# Side-chain swaps in a minibinder against a DUF2190 protein

Target, a DUF2190 domain-containing protein from Burkholderiales: MGISSLFRGRVAEAAIAAHLILKGGVGAMSCVVAAAATDKLLGTSDELDHVTGEMVDMSVSPIASVRLGGTVVAGDPLTSDANGKAIATTTTGNRIIGFAEVGGVLNDVITYLRAPGVI

Starting design, a 93-residue minibinder: SMLEKLKNTYDDIVKNPEKYHEGYAPYTPEQKALAKKRIPRLERAFKKIVKKIKKNGSVSKLERFKAIHIINFVNRVGSEKDLERLKKIMEEL

Computed backbone of the complex, before any changes:
């Protein structure tokens, strides 16, 4: 059995709801919800809501979960919308967190295969 | 039952912390202090989930994973008293 879960601790610089895409904040080892497909996407928040100042166990797991900002199909490369929800993208230059493992619709929480990069 | 499965998972987490803590980067002392501050809110969220299980017989898959995550979080950063309060919530609610 390989590694199923990997988490890195980061301090929330704003409120962070569960299963959203994260970028770094201003401070060292901090995070906030991502707001754009061109943000430097680091990982996803876990199952628990966070308030400012709380520790976030940011998921960097090979298979992780994310809330959708629209309809996706399995295999779609995923980027962030304005609210840190995952949307499919075909736009060159967008950053991705990985690829949808399953399909879903707005506000579903799905699993994705983590493969951070730029398409 | 779902509640019995949750109690069994609690026991497994407490007895086998290395199994459940593997993948988590170690906190610095400052990070651990911040993490401990989450425990009261997490305990309240755990109680709500257990109440739903007792009332309805089940909760959603996401809610079940949240409950398990709370147990593991408290086991990683909390005290034995914090764990005991979670156990009592499952036994007494």
């Amino acid at each position: 059995m390989g590694i199923s879960s990997l988490f890195r601790g980061r301090v929330a610089e704003a409120a962070i709801a569960a299963h959203l895409i994260l970028k770094g904040g201003v401070g060292a080892m901090s995070c906030v919800v991502a707001a754009a497909a061109t943000d430097k996407l680091l990982g996803t928040s876990d199952e628990l809501d966070h308030v400012t100042g709380e520790m976030v166990d940011m998921s960097v797991s090979p298979i992780a979960s994310v809330r959708l900002g629209g309809t996706v199909v399995a295999g779609d490369p995923l980027t962030s919308d304005a609210n840190g929800k995952a949307i499919a993208t075909t736009t060159t230059g967008n950053r991705i967190i990985g690829f949808a493992e399953v399909g879903g619709v707005l506000n579903d929480v799905i699993t994705y295969l983590r493969a951070p990069g730029v398409i | 039952s779902m509640l019995e499965k949750l109690k069994n998972t609690y026991d497994d987490i407490v007895k086998n912390p290395e199994k459940y803590h593997e993948g988590y980067a170690p906190y610095t002392p400052e990070q651990k202090a911040l993490a401990k501050k989450r425990i009261p809110r997490l305990e309240r969220a755990f109680k709500k989930i257990v109440k739903k299980i007792k009332k309805n017989g089940s909760v959603s898959k996401l809610e079940r994973f949240k409950a398990i995550h709370i147990i593991n979080f408290v086991n990683r950063v909390g005290s034995e008293k914090d764990l005991e309060r979670l156990k009592k919530i499952m036994e007494e609610l």

The site combines target strands, carrying F7, R8, E54, M55 and D57, with a largely acidic loop from D46 to V51 that also presents the hydrophobic L48. In a binder loop, G23 and A25 form backbone hydrogen bonds with target F7, while Y24 and Y27 reach target D57. Binder helix 3 covers target M55 and E54. Helix 4 lies against the acidic loop and extends to target D57 and V109.

All structures and affinity changes here are computed predictions, not experimental observations. Each candidate is made from the running best, initially the starting design, and compared with it.

## 1. L42F

Binder L42, in helix 3, rests against target L48. Swapping it for phenylalanine is expected to leave affinity about the same, so the starting design stays.

F42 still meets target L48. Elsewhere, binder H69 gains a hydrogen bond to target D57, while helix 3 loses some packing against target M55 and L48. These changes may offset each other.

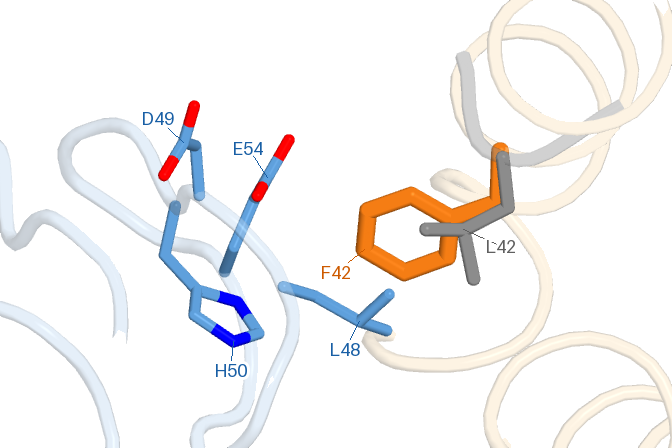
L42F beside target L48, D49, H50 and E54, with the old side chain in gray, the new one in orange and target residues in blue. Here and below, any dashes link polar atoms that lie close in one sampled model; the text goes by what most predictions agree on, which may be fewer bonds.

## 2. Y24L

In the binder loop, Y24 lies against target F7 and D57. Leucine here is expected to reduce affinity and is not kept.

L24 touches F7 but no longer reaches D57, and binder L34 and A35 lose contact with target M55. The shorter, branched side chain probably cannot span the surface that the tyrosine ring covers.

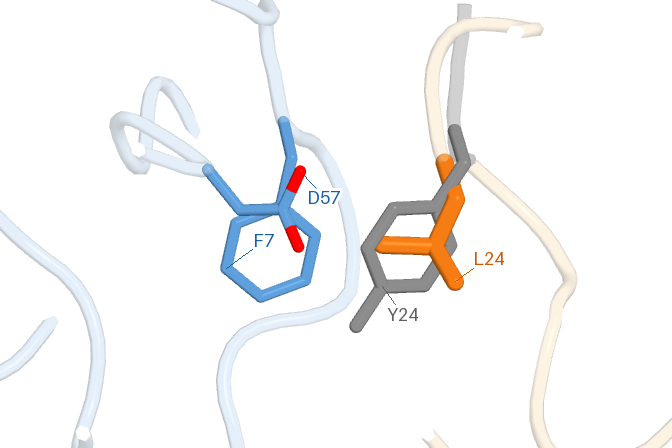
Y24L with target F7 and D57.

## 3. F65K

Binder F65, in helix 4, only grazes target E47. The swap to lysine is expected to enhance affinity, and this candidate becomes the running best.

K65 also makes only marginal contact with E47, so direct contacts do not explain the gain. A positive charge may simply suit the surroundings of the acidic loop better than a hydrophobic ring with little to rest on.

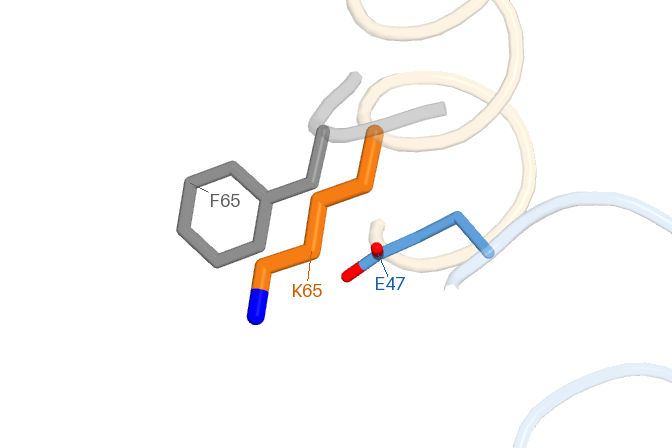
F65K near target E47.

## 4. E22S

Binder loop residue E22 brushes target S4 and S5. With serine in its place, predicted affinity is essentially unchanged, and the running best keeps E22.

S22 has no lasting contact with the target, although binder Q31 gains a hydrogen bond to the backbone of target G9. Position 22 seems too peripheral to contribute much.

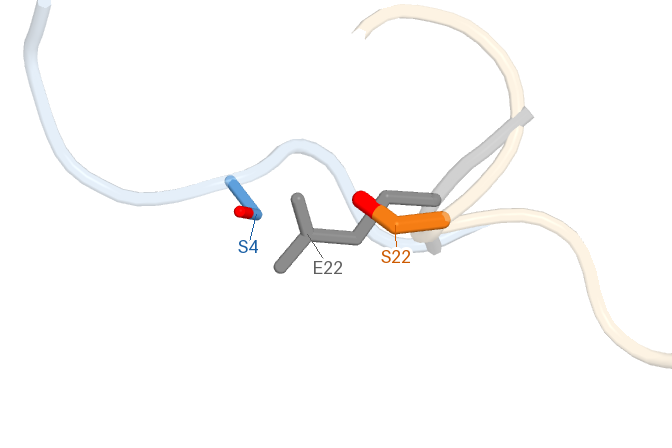
E22S near target S4.

## 5. R38I+K66H

Binder R38, in helix 3, lies against target E54, forms a salt bridge with it, and hydrogen-bonds to the backbones of target D49 and M55. Binder K66, in helix 4, lightly touches target E47, L48 and D49. Together the swaps are expected to reduce affinity, and neither is carried forward.

I38 still touches E54 but makes none of arginine's polar bonds. H66 settles against target E47, binder K65 forms a salt bridge with that glutamate, and binder I70 loses target L48. The missing hydrogen bonds at position 38 are a plausible cause, though the effects of the two swaps cannot be separated.

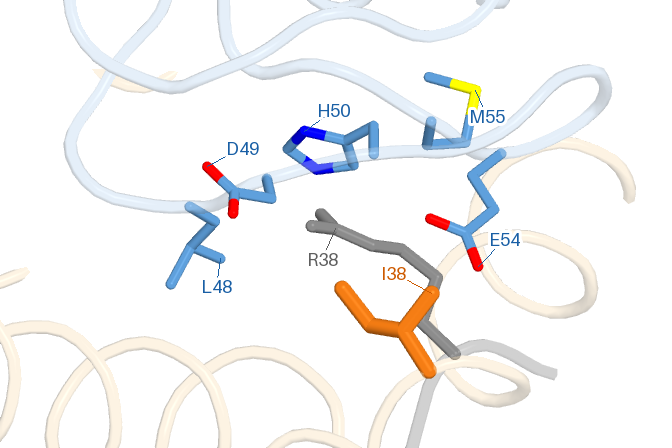
R38I among target L48, D49, H50, E54 and M55.

## 6. H69K

From helix 4, binder H69 sits against target D46, E47 and L48 and hydrogen-bonds to E47. Lysine is expected to make little difference to affinity, so histidine stays.

K69 keeps contact with D46 and L48 and forms a salt bridge with E47, while binder K66 gains contact with L48. One polar link to E47 apparently substitutes for another.

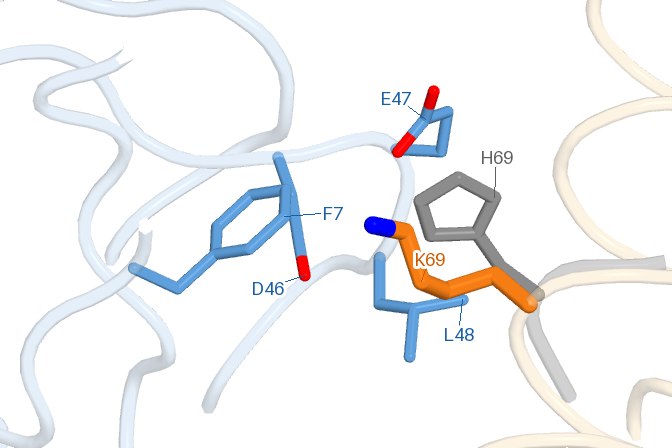
H69K with target F7, D46, E47 and L48.

## 7. A25V

Binder A25, in the loop, shares a backbone hydrogen bond with target F7. Predicted affinity holds steady with valine, and the running best does not change.

V25 preserves that bond and adds contact with target R8. The larger side chain seems to fit, but its extra contact brings no clear benefit alone.

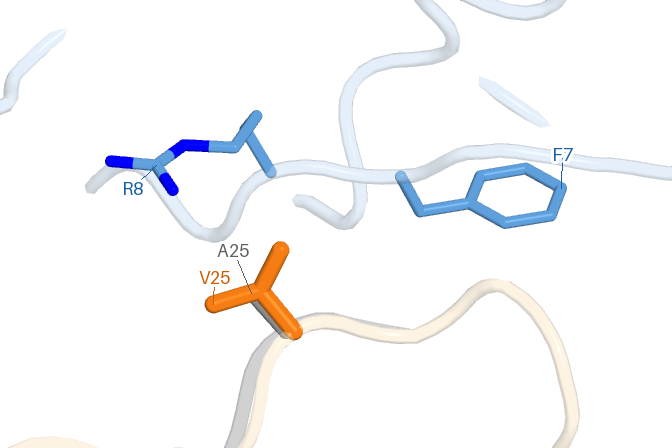
A25V beside target F7 and R8.

## 8. Y24K+R41F

Binder Y24 spans target F7 and D57. Binder R41, in helix 3, forms a salt bridge with target E54 and a hydrogen bond to the backbone of target D49. This pair of swaps is expected to reduce affinity sharply and is dropped.

K24 stays against F7 and forms a salt bridge with D57, but F41 finds no stable partner. Binder L34 also loses target M55, and binder I70 loses target L48. Removing both an aromatic ring and a charged anchor probably outweighs the new salt bridge, although each swap's share is unknown.

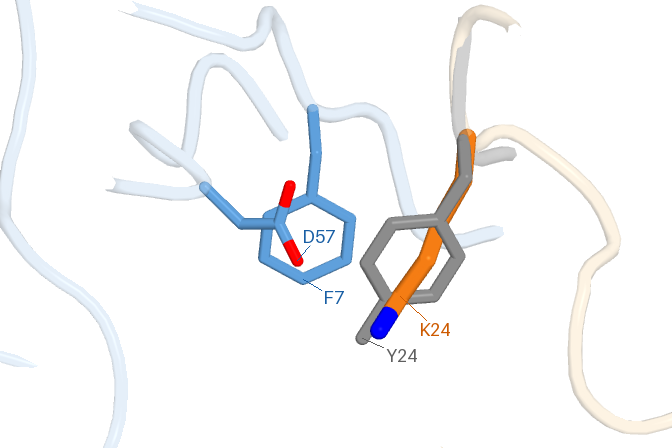
Y24K with target F7 and D57.

## 9. G23T+A35Y

Binder G23, in the loop, bonds through its backbone to target F7, and binder A35, in helix 3, touches target M55. Enlarging both is expected to reduce affinity, so the small residues remain.

T23 keeps the F7 bond, adds a backbone bond to target S5 and touches target L6. Y35 contacts M55 and hydrogen-bonds to target D57. Binder E22 now meets F7, while binder R38 loses its bond to the backbone of target D49. The mostly richer contacts do not explain the result; the added bulk may strain the fit.

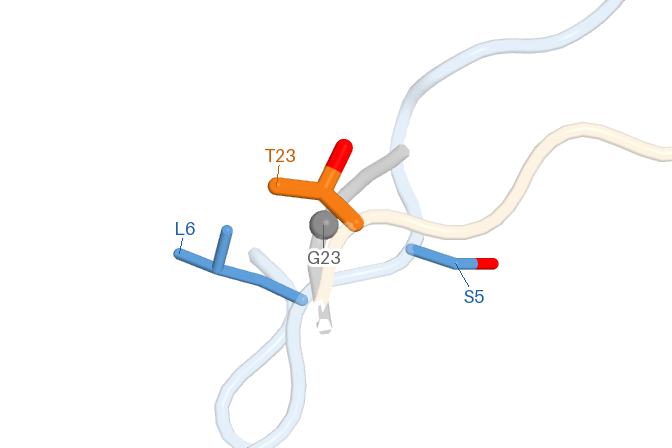
G23T beside target S5 and L6.

## 10. L62E

Binder L62, in helix 4, makes a hydrophobic contact with target V109. No clear shift in affinity is expected from glutamate, and the running best stands.

E62 gives up V109 for a salt bridge with target R67, and binder Q31 gains a hydrogen bond to the backbone of target G9. The trade of packing for polar bonds appears roughly even.

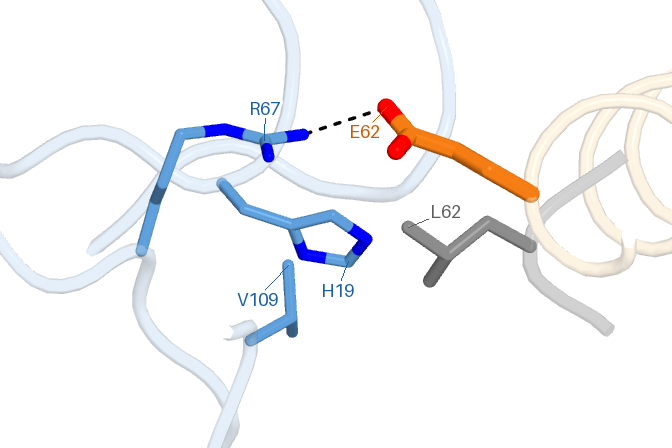
L62E with target H19, R67 and V109.

## 11. R76Y

Binder R76, in helix 4, forms a salt bridge with target D57. Tyrosine is expected to reduce affinity greatly, and arginine is retained.

Y76 makes no consistent target contact. Binder R38 also loses its salt bridge to target E54 and its bond to target D49, and binder H69 leaves target L48. New contacts, including a hydrogen bond from binder Y24 to D57, do not compensate. The original charge pair likely helps position the wider interface.

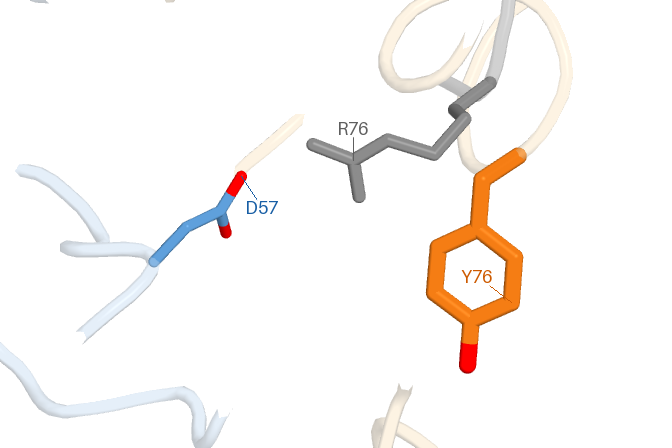
R76Y near target D57.

## 12. A25V+L62E

In the running best, binder A25 bonds to the backbone of target F7, and binder L62 rests on target V109. The combined swaps are expected to enhance affinity, and both join F65K in the new running best.

V25 keeps the backbone bond and adds contact with target R8, while E62 exchanges V109 for a salt bridge with target R67. Each swap makes these same contacts alone without a clear gain. Small benefits at separate parts of the site may add up.

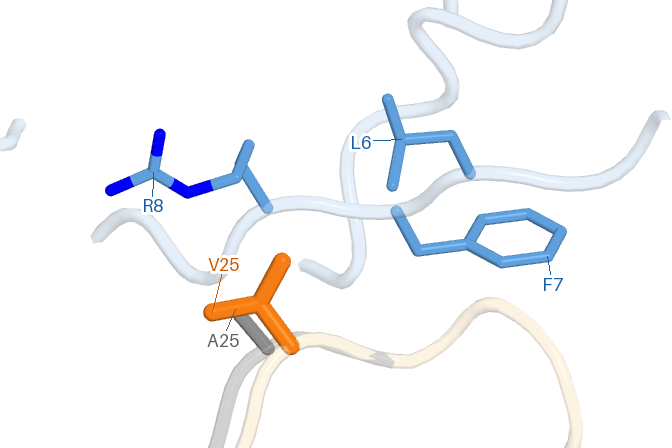
A25V with target L6, F7 and R8.

## 13. Y24M

Binder Y24 still covers target F7 and D57. Replacing it with methionine is expected to reduce affinity, and the swap is set aside.

M24 keeps only F7. Elsewhere, binder K66 gains contact with target L48, and binder H69 loses packing against target E47. As with leucine, a hydrophobic chain seems a poor substitute for tyrosine's broad, polar-tipped ring.

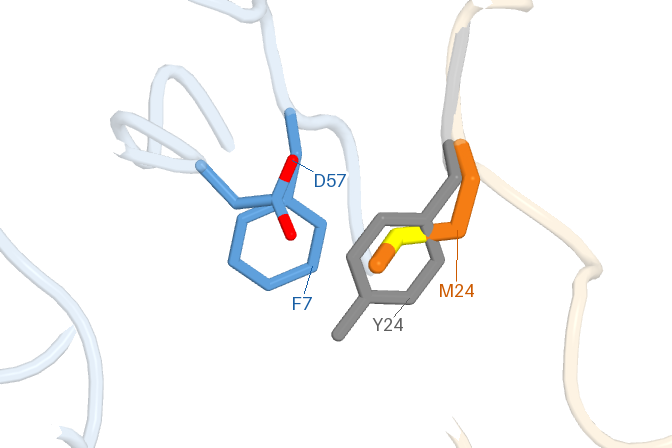
Y24M with target F7 and D57.

## 14. R38Q

Binder R38 pairs with target E54 and hydrogen-bonds to the backbones of target D49 and M55. Glutamine is expected to enhance affinity, making this candidate the running best.

Q38 retains contact with E54 and the M55 backbone bond, but loses the salt bridge and the D49 bond. Binder K65 settles against target E47, while binder H69 loses hydrogen bonds to target D46 and E47. These contacts do not readily explain the gain. Perhaps glutamine holds M55 with a less flexible side chain, while binder R41 supplies enough charge for E54.

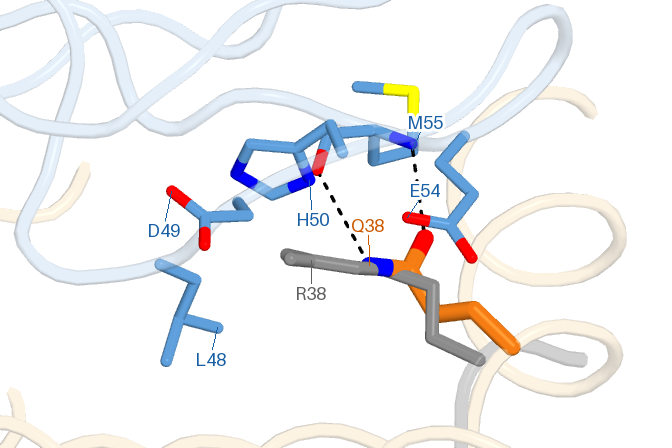
R38Q among target L48, D49, H50, E54 and M55.

## 15. H69R

Binder H69 now touches target D46, E47 and L48 without hydrogen bonding. Arginine leaves expected affinity about level and is not adopted.

R69 forms a salt bridge with E47 and keeps L48 but loses D46. Binder K65 and I70 lose contact with E47 and L48, respectively. As with lysine, a positive charge here seems to rearrange contacts without a net benefit.

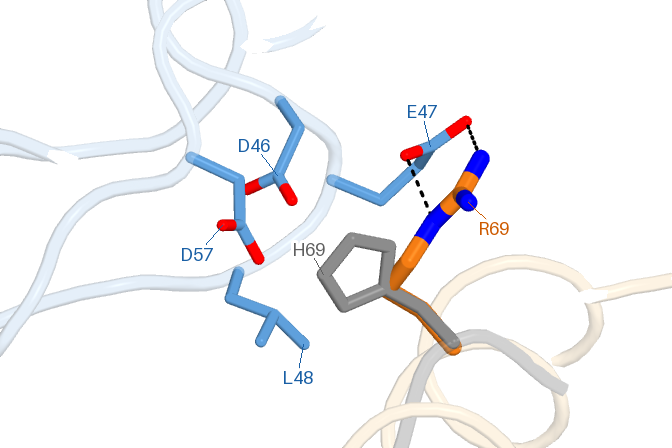
H69R with target D46, E47, L48 and D57.

## 16. Y27H+Q38M

Binder Y27, in the loop, lies on target M55 and hydrogen-bonds to target D57. Binder Q38 touches target E54 and bonds to the M55 backbone. The two swaps are expected to reduce affinity substantially, and neither is kept.

H27 and M38 both touch M55, and M38 keeps E54, but those hydrogen bonds disappear. Binder G23 loses its backbone bond to target F7, and binder Y24 loses F7 and D57, while binder E22 and H69 find new contacts. The loop probably slips out of place, though neither swap can be singled out.

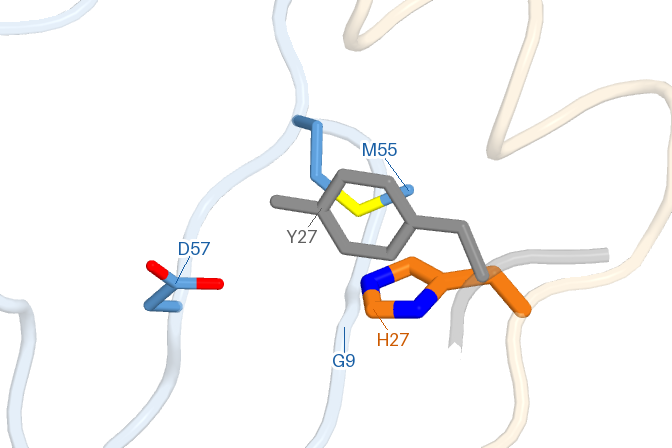
Y27H with target G9, M55 and D57.

## The final design

Candidate 14 is the overall best, carrying A25V+R38Q+L62E+F65K. It is expected to have much higher affinity than the starting design, and its interface is predicted with confidence.

Final sequence: SMLEKLKNTYDDIVKNPEKYHEGYVPYTPEQKALAKKQIPRLERAFKKIVKKIKKNGSVSKEERKKAIHIINFVNRVGSEKDLERLKKIMEEL

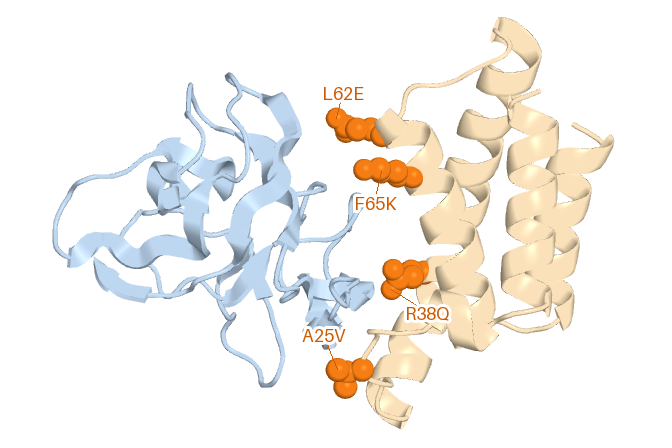
The final complex, with the target in pale blue, the binder in pale orange and side chains that differ from the start as orange spheres.

## What this target wants from a binder

The predictions favor a binder loop whose backbone bonds to target F7 at positions 23 and 25, with tyrosine at 24 spanning target F7 and D57. They also favor arginine at binder position 76, paired with D57. The best model keeps binder Y27 bonded to D57 and binder R41 paired with target E54, though neither is tested alone. Glutamine is preferred at binder position 38, where it bonds to the target backbone. Binder L34 and A35 provide hydrophobic cover for target M55, as binder L42 and I70 do for target L48.

Around this core, the predictions favor binder K65 near the acidic loop, and V25 together with E62, facing target R8 and R67. Binder position 69 accepts histidine, lysine or arginine about equally.

They disfavor aliphatic replacements for binder Y24 and loss of the R76 salt bridge. On the less certain evidence of paired swaps, they also argue against hydrophobic residues at binder positions 38 and 41, histidine at 27, and added bulk at 23 and 35.